The starting design was a nanobody of 118 residues, modelled against a DUF4157 domain-containing protein from Chitinophagaceae. It lay with its CDR3 across the target's helices, its CDR2 beside the target's N-terminus and part of its framework against the C-terminal region. The structures and outcomes described here were all predicted by computation, and binding was never measured.

The target sequence, which may represent one domain of the protein, was: MKISIKERSLIAWIATLFLKQKKVAIVTCNIIHLWNTGKEEFLENKKWLQHELVHVLQYREHGCFKFMALYLWESLKKGYHRNKFEEEARLYENESALSSLVQVK

The starting nanobody sequence was: QGQLVESGGGLVQPGGSLRLSCADAGDGISIDDVAWYRQAPGKERELVARIDEDGDIGYADFVKGRFTISRDNAKSTLYLQMNSLKPEDTAMYYCARLDYKRYIRFYWGQGTRVTVSA

In silico complex, binder last:
Amino acid sequence: MKISIKERSLIAWIATLFLKQKKVAIVTCNIIHLWNTGKEEFLENKKWLQHELVHVLQYREHGCFKFMALYLWESLKKGYHRNKFEEEARLYENESALSSLVQVK
Amino acid sequence: QGQLVESGGGLVQPGGSLRLSCADAGDGISIDDVAWYRQAPGKERELVARIDEDGDIGYADFVKGRFTISRDNAKSTLYLQMNSLKPEDTAMYYCARLDYKRYIRFYWGQGTRVTVSA
């Protein structure tokens, strides 16, 4: 699984304003956008990394732009916490096989 | 889940060789991310080698140069050729594949035991 990590990402910074969180990781396609956390710090937090890798796989499964639409529709219907894609990501947070399969470009 | 079946493990002397095989009843090995993992007694399961869907191969640092991962798409079989085996390689070896075409699912075999001792 190949990913890119973008530190100090504008997309992630905008997300801090809406999520009211100090540290944010947001996935678009195969890019993990970070705000207020570094690449090394993020990669060492295996639970968080594995959560975001599930989103990378969801993008691969559905298609990049199609998944964005599906995710937003699910959030409008059920909110962030009960969004089925977020529930799936939480299921695999402790699956160490995910992080072992990743290649950071 | 028991869709993957490993074979080829056994007892071998240090410096010896083994070839592990992993058969899949479906075609998943030919198209998914596939890997070999190992677990020694009292230790956590660790990656040994992987092939991604683009065919790119990666190895754990401890096995580089001694092991070769490959797959035969016609037979839907994953292989691990293990050469220059050391006592430290003694573990249960697991085949895995990651399917994400409809759902995210990990498929694991039951494992094959490799023992390296004099």

Residues were numbered sequentially along each chain rather than by an antibody scheme. In the binder's CDR3, L98, Y100, I104 and F106 covered a largely hydrophobic surface that included target V54, L57, A97, L98 and L101. In CDR2, D52, D54 and D56 formed salt bridges with target K2, E53 paired with target R60, and R50 rested on target L101. Framework residues Y37, L47 and W108 gathered around target A97 and S100. Each mutant was built on and compared with the best design so far, termed the reference. All substitutions were in the binder.

The R50K/Y103H mutant scored level with the starting design, which remained the reference. Lysine kept the arginine's contact with target L101 and added hydrogen bonds to the backbone of target L101 and V102. Histidine, like the tyrosine before it, only grazed the target. The extra hydrogen bonds brought no evident net gain.

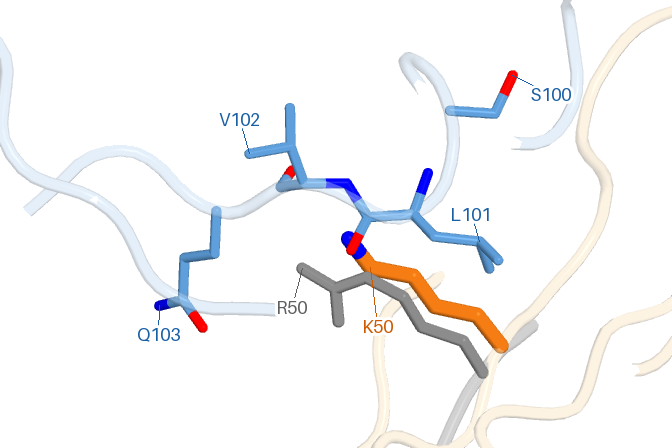
R50K is shown with the old side chain in gray, the new one in orange and target S100, L101, V102 and Q103 in blue. The close-ups each come from a single predicted structure, whose polar contacts are dashed; the text goes by what most predictions agree on, which may be fewer bonds.

A35G/D56I was predicted to weaken binding. Binder A35 had been at the margin of target L101, while D56 had formed a salt bridge with target K2, a pairing that isoleucine cannot make. The mutant could not be placed reliably on the target, and the effect of losing the charge could not be separated from that of adding a glycine.

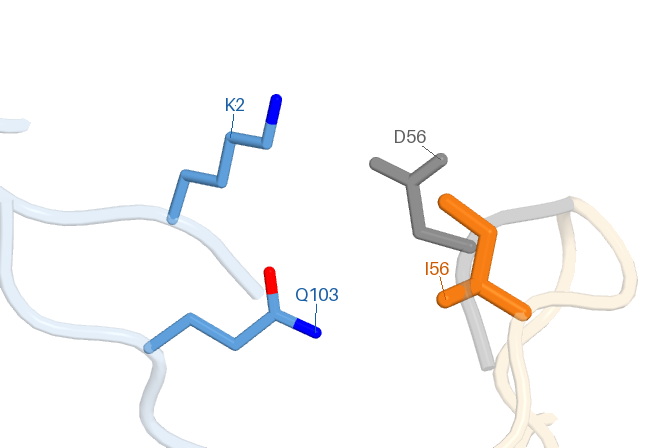
D56I is shown beside target K2 and Q103.

R105K made no appreciable difference to the prediction and was not kept. The arginine had only brushed target Y92, and the lysine found no consistent partner, as might be expected of a peripheral position. Binder L98 lost its contact with target L57 at no apparent cost.

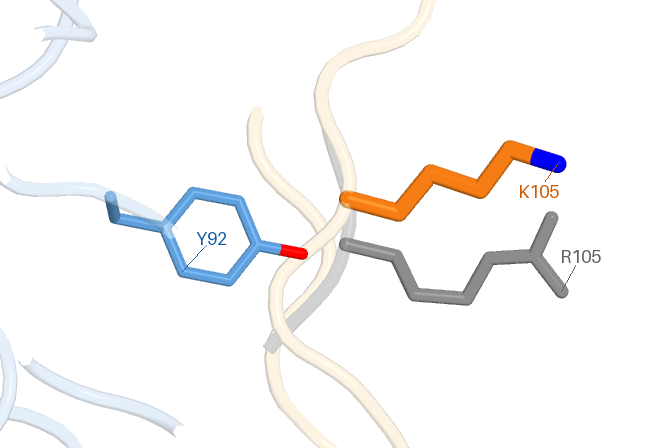
R105K is shown with target Y92.

R50Y was computed to be unfavorable. The arginine had lain against target L101, but with tyrosine no dependable binding arrangement emerged. Since lysine had been tolerated, the position may have needed a flexible chain, a positive charge or both.

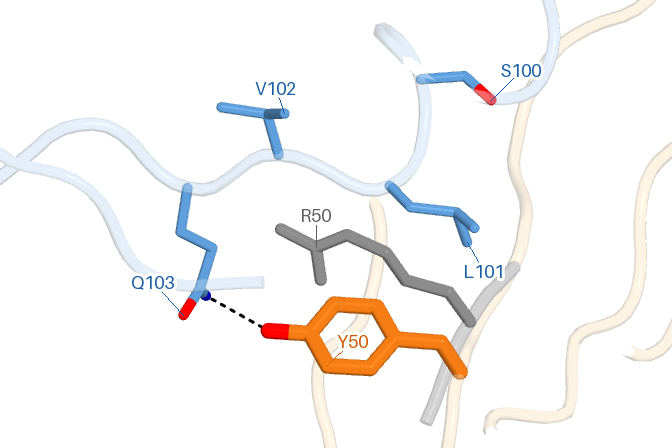
R50Y is drawn alongside target S100, L101, V102 and Q103.

The R50W mutant also scored below the reference. Its placement was too uncertain to show whether tryptophan could take over the contact with target L101. A larger hydrophobic surface was evidently no substitute for arginine, even next to a leucine.

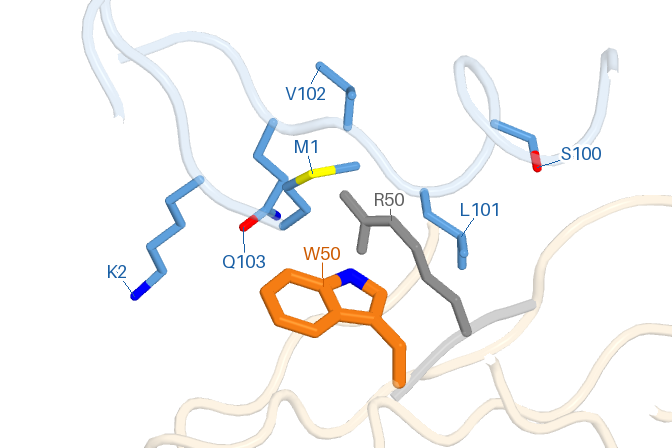
R50W is shown with target M1, K2 and S100 to Q103.

F106K was expected to hurt binding. The phenylalanine had spanned target E95, A97, L98 and L101, whereas the mutant yielded no well-defined complex. Lysine could in principle pair with the glutamate, but the rest of this patch was nonpolar and probably accommodated a charge poorly.

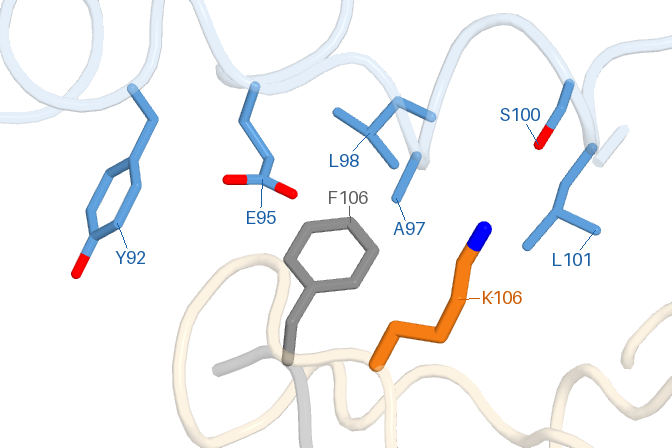
F106K is shown among target Y92, E95, A97, L98, S100 and L101.

With R102G/F106L the modelled interface improved, and this mutant became the reference. Binder R102 had scarcely reached target E61, whereas G102 hydrogen-bonded to it through the backbone, perhaps because glycine allows conformations that other residues disfavor. Leucine kept position 106 hydrophobic, although of the phenylalanine's partners it retained only target E95. Neither substitution was tested alone, so the gain belonged to the pair.

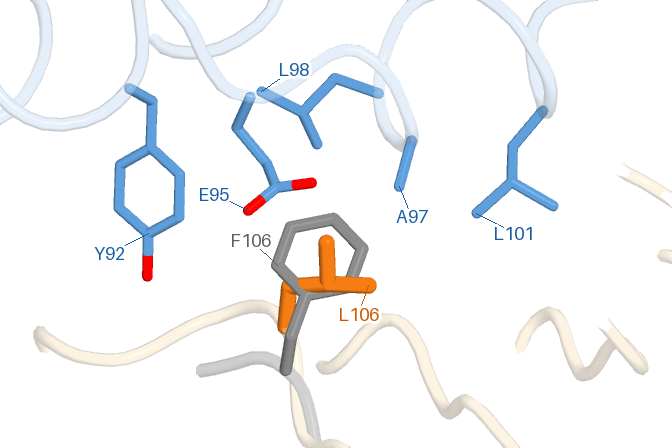
F106L is drawn with target Y92, E95, A97, L98 and L101.

Y103G was predicted to strengthen binding further and was carried forward. In the reference the tyrosine had leaned on target E88 and L91, while the glycine made only glancing contact with target E61 and E88. The neighboring binder residue, I104, now packed against target Y92. Removing the ring may have let the loop settle so that the isoleucine fitted better.

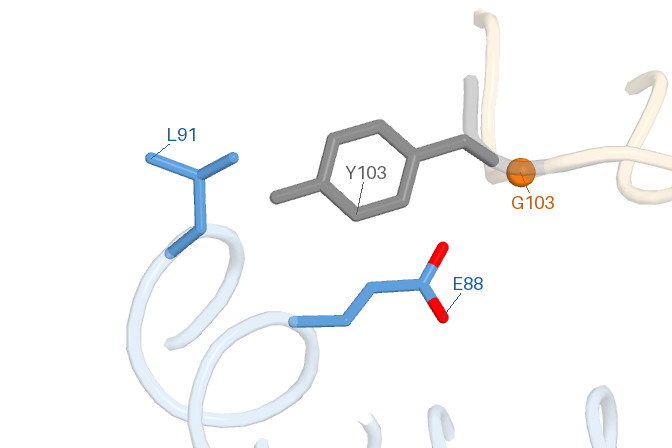
Y103G is shown next to target E88 and L91.

L98V/L106K scored far below the new reference. Binder L98 had contacted target L57, L98 and L101, and binder L106 by then touched target E95 and A97. No reliable complex was obtained for the mutant. Shortening one hydrophobic side chain and putting a charge in place of another plausibly undermined this patch, in keeping with F106K, although the valine's share was unknown.

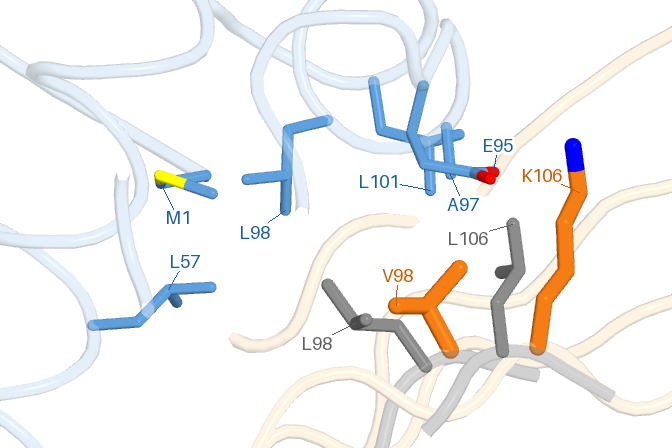
L98V/L106K is shown with target M1, L57, E95, A97, L98 and L101.

The modelled interface deteriorated with E53D. Aspartate preserved the salt bridge to target R60 but lost the glutamate's packing against it. Elsewhere, binder D33 lost a hydrogen bond to the backbone of target M1 and binder L106 parted from target A97, while binder R50 gained a hydrogen bond to the backbone of target L101. As the charge was unchanged, the reach of the side chain appeared to matter.

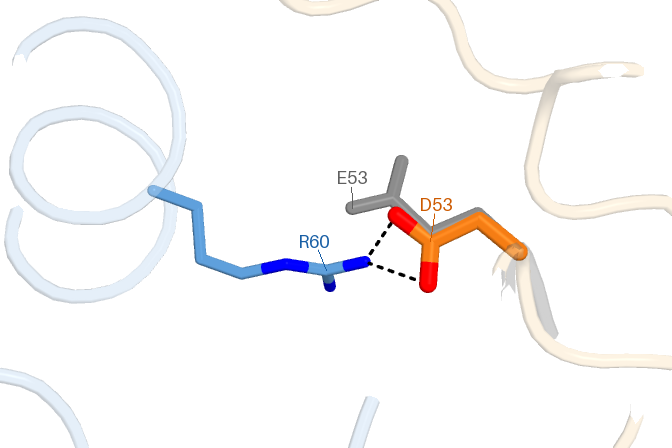
E53D is drawn with target R60.

R50F was computed to be strongly unfavorable. The ring kept the contact with target L101 and extended to target Q103, but binder D52 and D54 lost their salt bridges to target K2, and binder D33 its hydrogen bond to target M1. Together with the tyrosine and tryptophan results, this suggested that a rigid, uncharged ring suited the surrounding acidic cluster poorly, whatever packing it made itself.

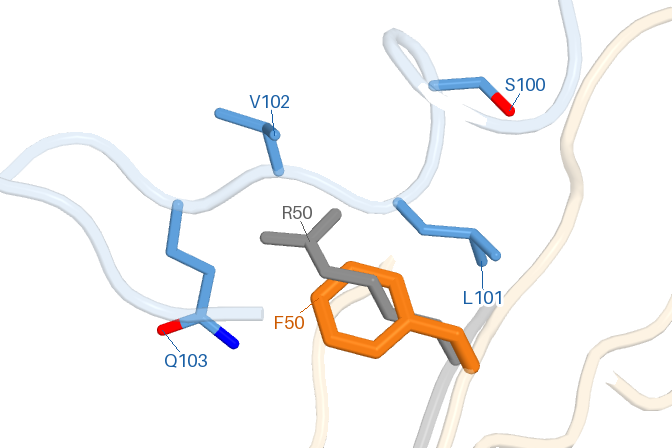
R50F is shown beside target S100, L101, V102 and Q103.

R50Y/I104P was expected to hurt binding severely. Binder I104 had nestled among target V54, L57, E88 and Y92, with backbone hydrogen bonds to the latter two, and the mutant had no trustworthy placement. Proline lacks an amide hydrogen and constrains the backbone, so it could have disrupted both kinds of contact. However, R50Y had already been unfavorable alone, and the loss could not be assigned wholly to proline.

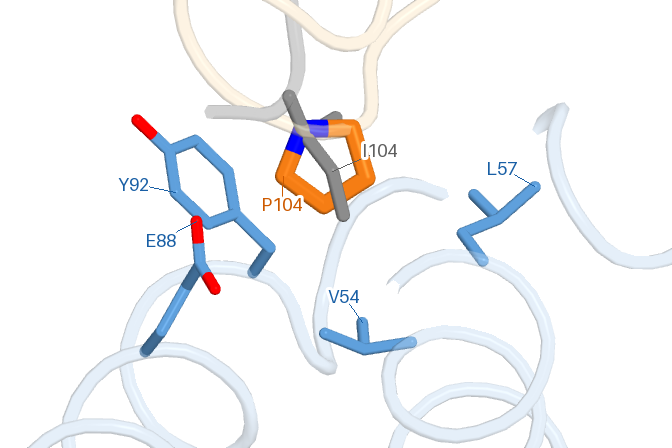
I104P is shown among target V54, L57, E88 and Y92.

R105K/L106I left the prediction essentially unchanged, and the reference was retained. Neither arginine nor lysine at position 105 engaged the target consistently. Isoleucine at 106 stayed against target E95 but no longer reached target A97, a difference that seemed to be tolerated.

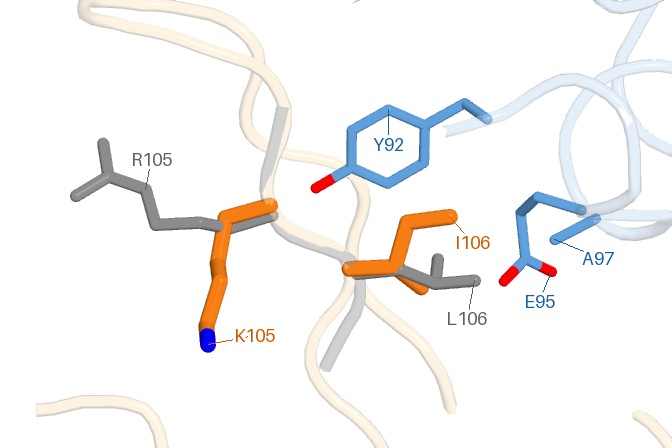
R105K/L106I is drawn with target Y92, E95 and A97.

The D33N mutant scored above the reference and replaced it. This CDR1 aspartate had hydrogen-bonded to the backbone of target M1, whereas asparagine only skimmed target M1 and L101. Around it, binder D52 took up a hydrogen bond to the M1 backbone, binder A35 closed on target L101, and binder R50 reached target Q103. Target K2 lost its salt bridges with binder D52 and D54 and its packing with binder D56. Removing a charge from a crowded acidic surface may have permitted a better arrangement overall.

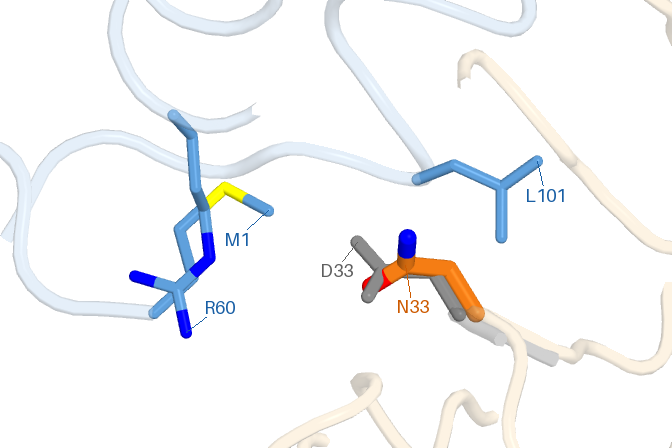
D33N is shown with target M1, R60 and L101.

E53Y/G103N was predicted to weaken binding greatly. Binder E53 had lain against target M1 and R60 and formed a salt bridge with the latter, while G103 had hardly met the target. The mutant's position was unresolved. It gave up both an acidic partner for the arginine and a glycine that had earlier been favorable, and either loss could have contributed.

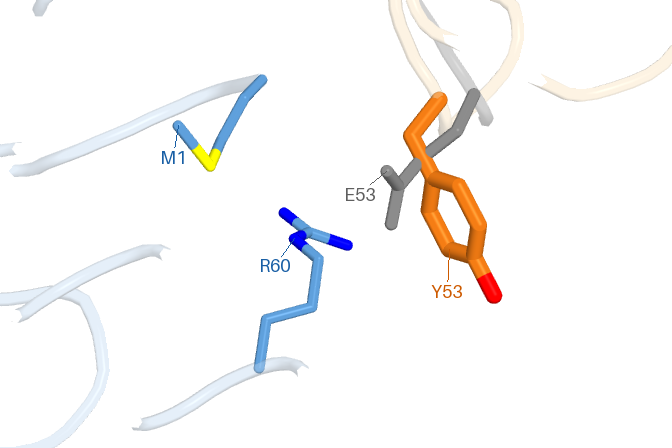
E53Y is drawn beside target M1 and R60.

V34A was computed to be favorable and was incorporated into the reference. Valine and alanine at this CDR1 position both made only marginal contact with target L101, so the contacts did not explain the improvement.

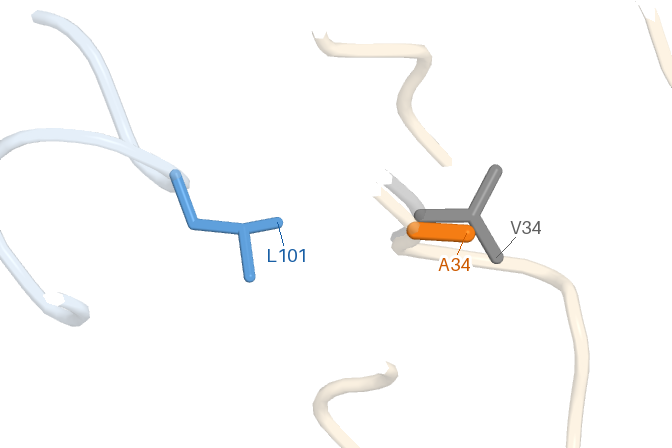
V34A is shown with target L101.

With D54F/K101H the modelled interface deteriorated sharply. Binder D54 had by then acquired a hydrogen bond to the backbone of target M1 and a salt bridge with target R60. Phenylalanine touched both residues but could supply neither interaction. Histidine largely gave up the contact of binder K101 with target E61. Binder E53 also lost its packing, binder D56 exchanged its hydrogen bond to target M1 for a salt bridge with target K2, and binder R50 gained a hydrogen bond to the backbone of target S100. Disruption of the polar CDR2 network was a plausible cause, though the two substitutions were not separated.

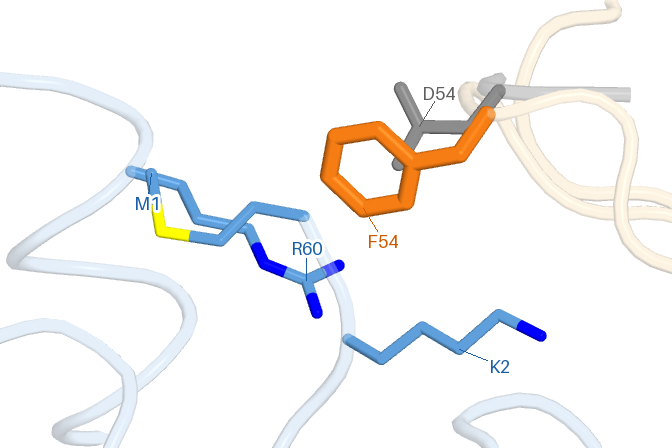
D54F is shown among target M1, K2 and R60.

L106I alone scored about the same as the reference and was not adopted. Both isomers rested on target E95 and A97, and the loss of contact between binder L98 and target L101 carried no clear penalty. Either aliphatic shape appeared adequate at position 106.

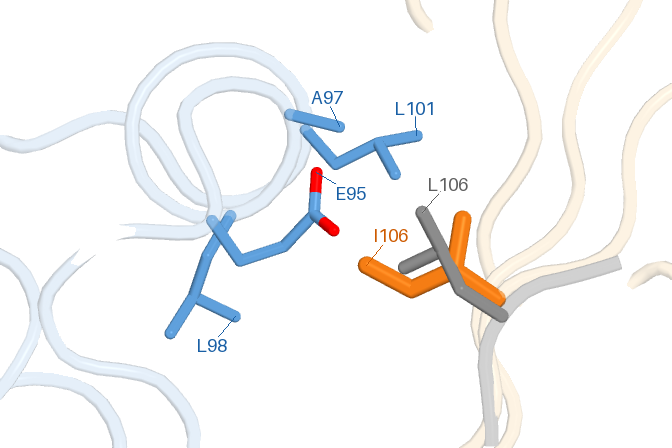
L106I is drawn with target E95, A97, L98 and L101.

L98F was expected to hurt binding considerably. The binder's leucine had contacted only target L101 in this reference, while phenylalanine also reached target L57 and L98. However, binder A35, R50 and E53 lost their packing against target L101, Q103 and M1, respectively, and binder D56 returned to target K2. The bulkier ring may have gained its own contacts by displacing those of its neighbors.

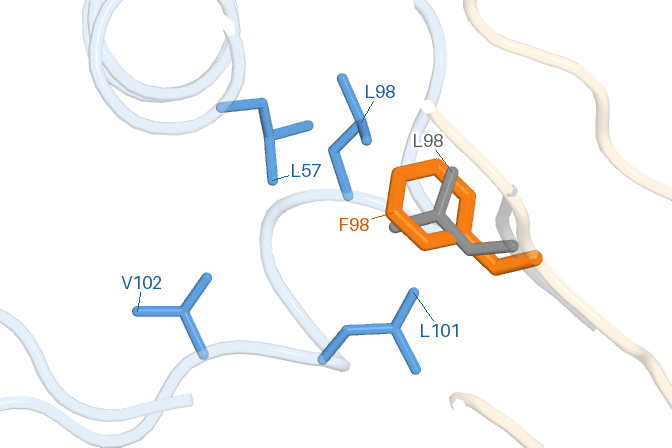
L98F is shown with target L57, L98, L101 and V102.

The best design overall was D33N/V34A/R102G/Y103G/F106L. It scored far above the starting design, although its interface was predicted with only moderate confidence.

Its sequence was: QGQLVESGGGLVQPGGSLRLSCADAGDGISIDNAAWYRQAPGKERELVARIDEDGDIGYADFVKGRFTISRDNAKSTLYLQMNSLKPEDTAMYYCARLDYKGGIRLYWGQGTRVTVSA

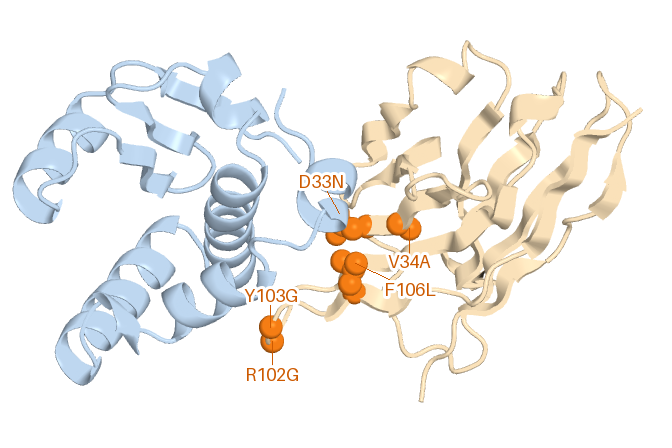
The whole final complex is shown with the target in pale blue, the binder in pale orange and the side chains that differ from the start as orange spheres.

Taken together, the predictions favored a binder that met the target's helices with hydrophobic CDR3 side chains. Binder I104 sat among target V54, L57, E88 and Y92, supported by backbone hydrogen bonds, while binder Y100 covered target L57, R60 and E61, and binder K101 also lay against E61. Leucine was preferred to phenylalanine at binder position 98, and leucine or isoleucine served at 106. Glycine was favored at 103, and G102, introduced together with L106, offered its backbone to target E61. Framework Y37, L47 and W108 remained around target A97 and S100, but were never varied.

Near target M1 and R60, the predictions favored a polar surface, with binder D52, D54 and D56 hydrogen-bonding to the M1 backbone and binder E53 and D54 pairing with R60. They also favored a long, basic residue at binder position 50, beside target L101, together with asparagine at 33 and alanine at 34. The substitutions to avoid were aromatic rings at 50, phenylalanine at 98, lysine at 106 and the shorter aspartate at 53. Proline at 104 and rings at 53 or 54 were also suspect, although they appeared only in double mutants. Added contacts at a single position were a poor guide to predicted binding, which seemed to depend more on whether the surrounding residues could also fit the target.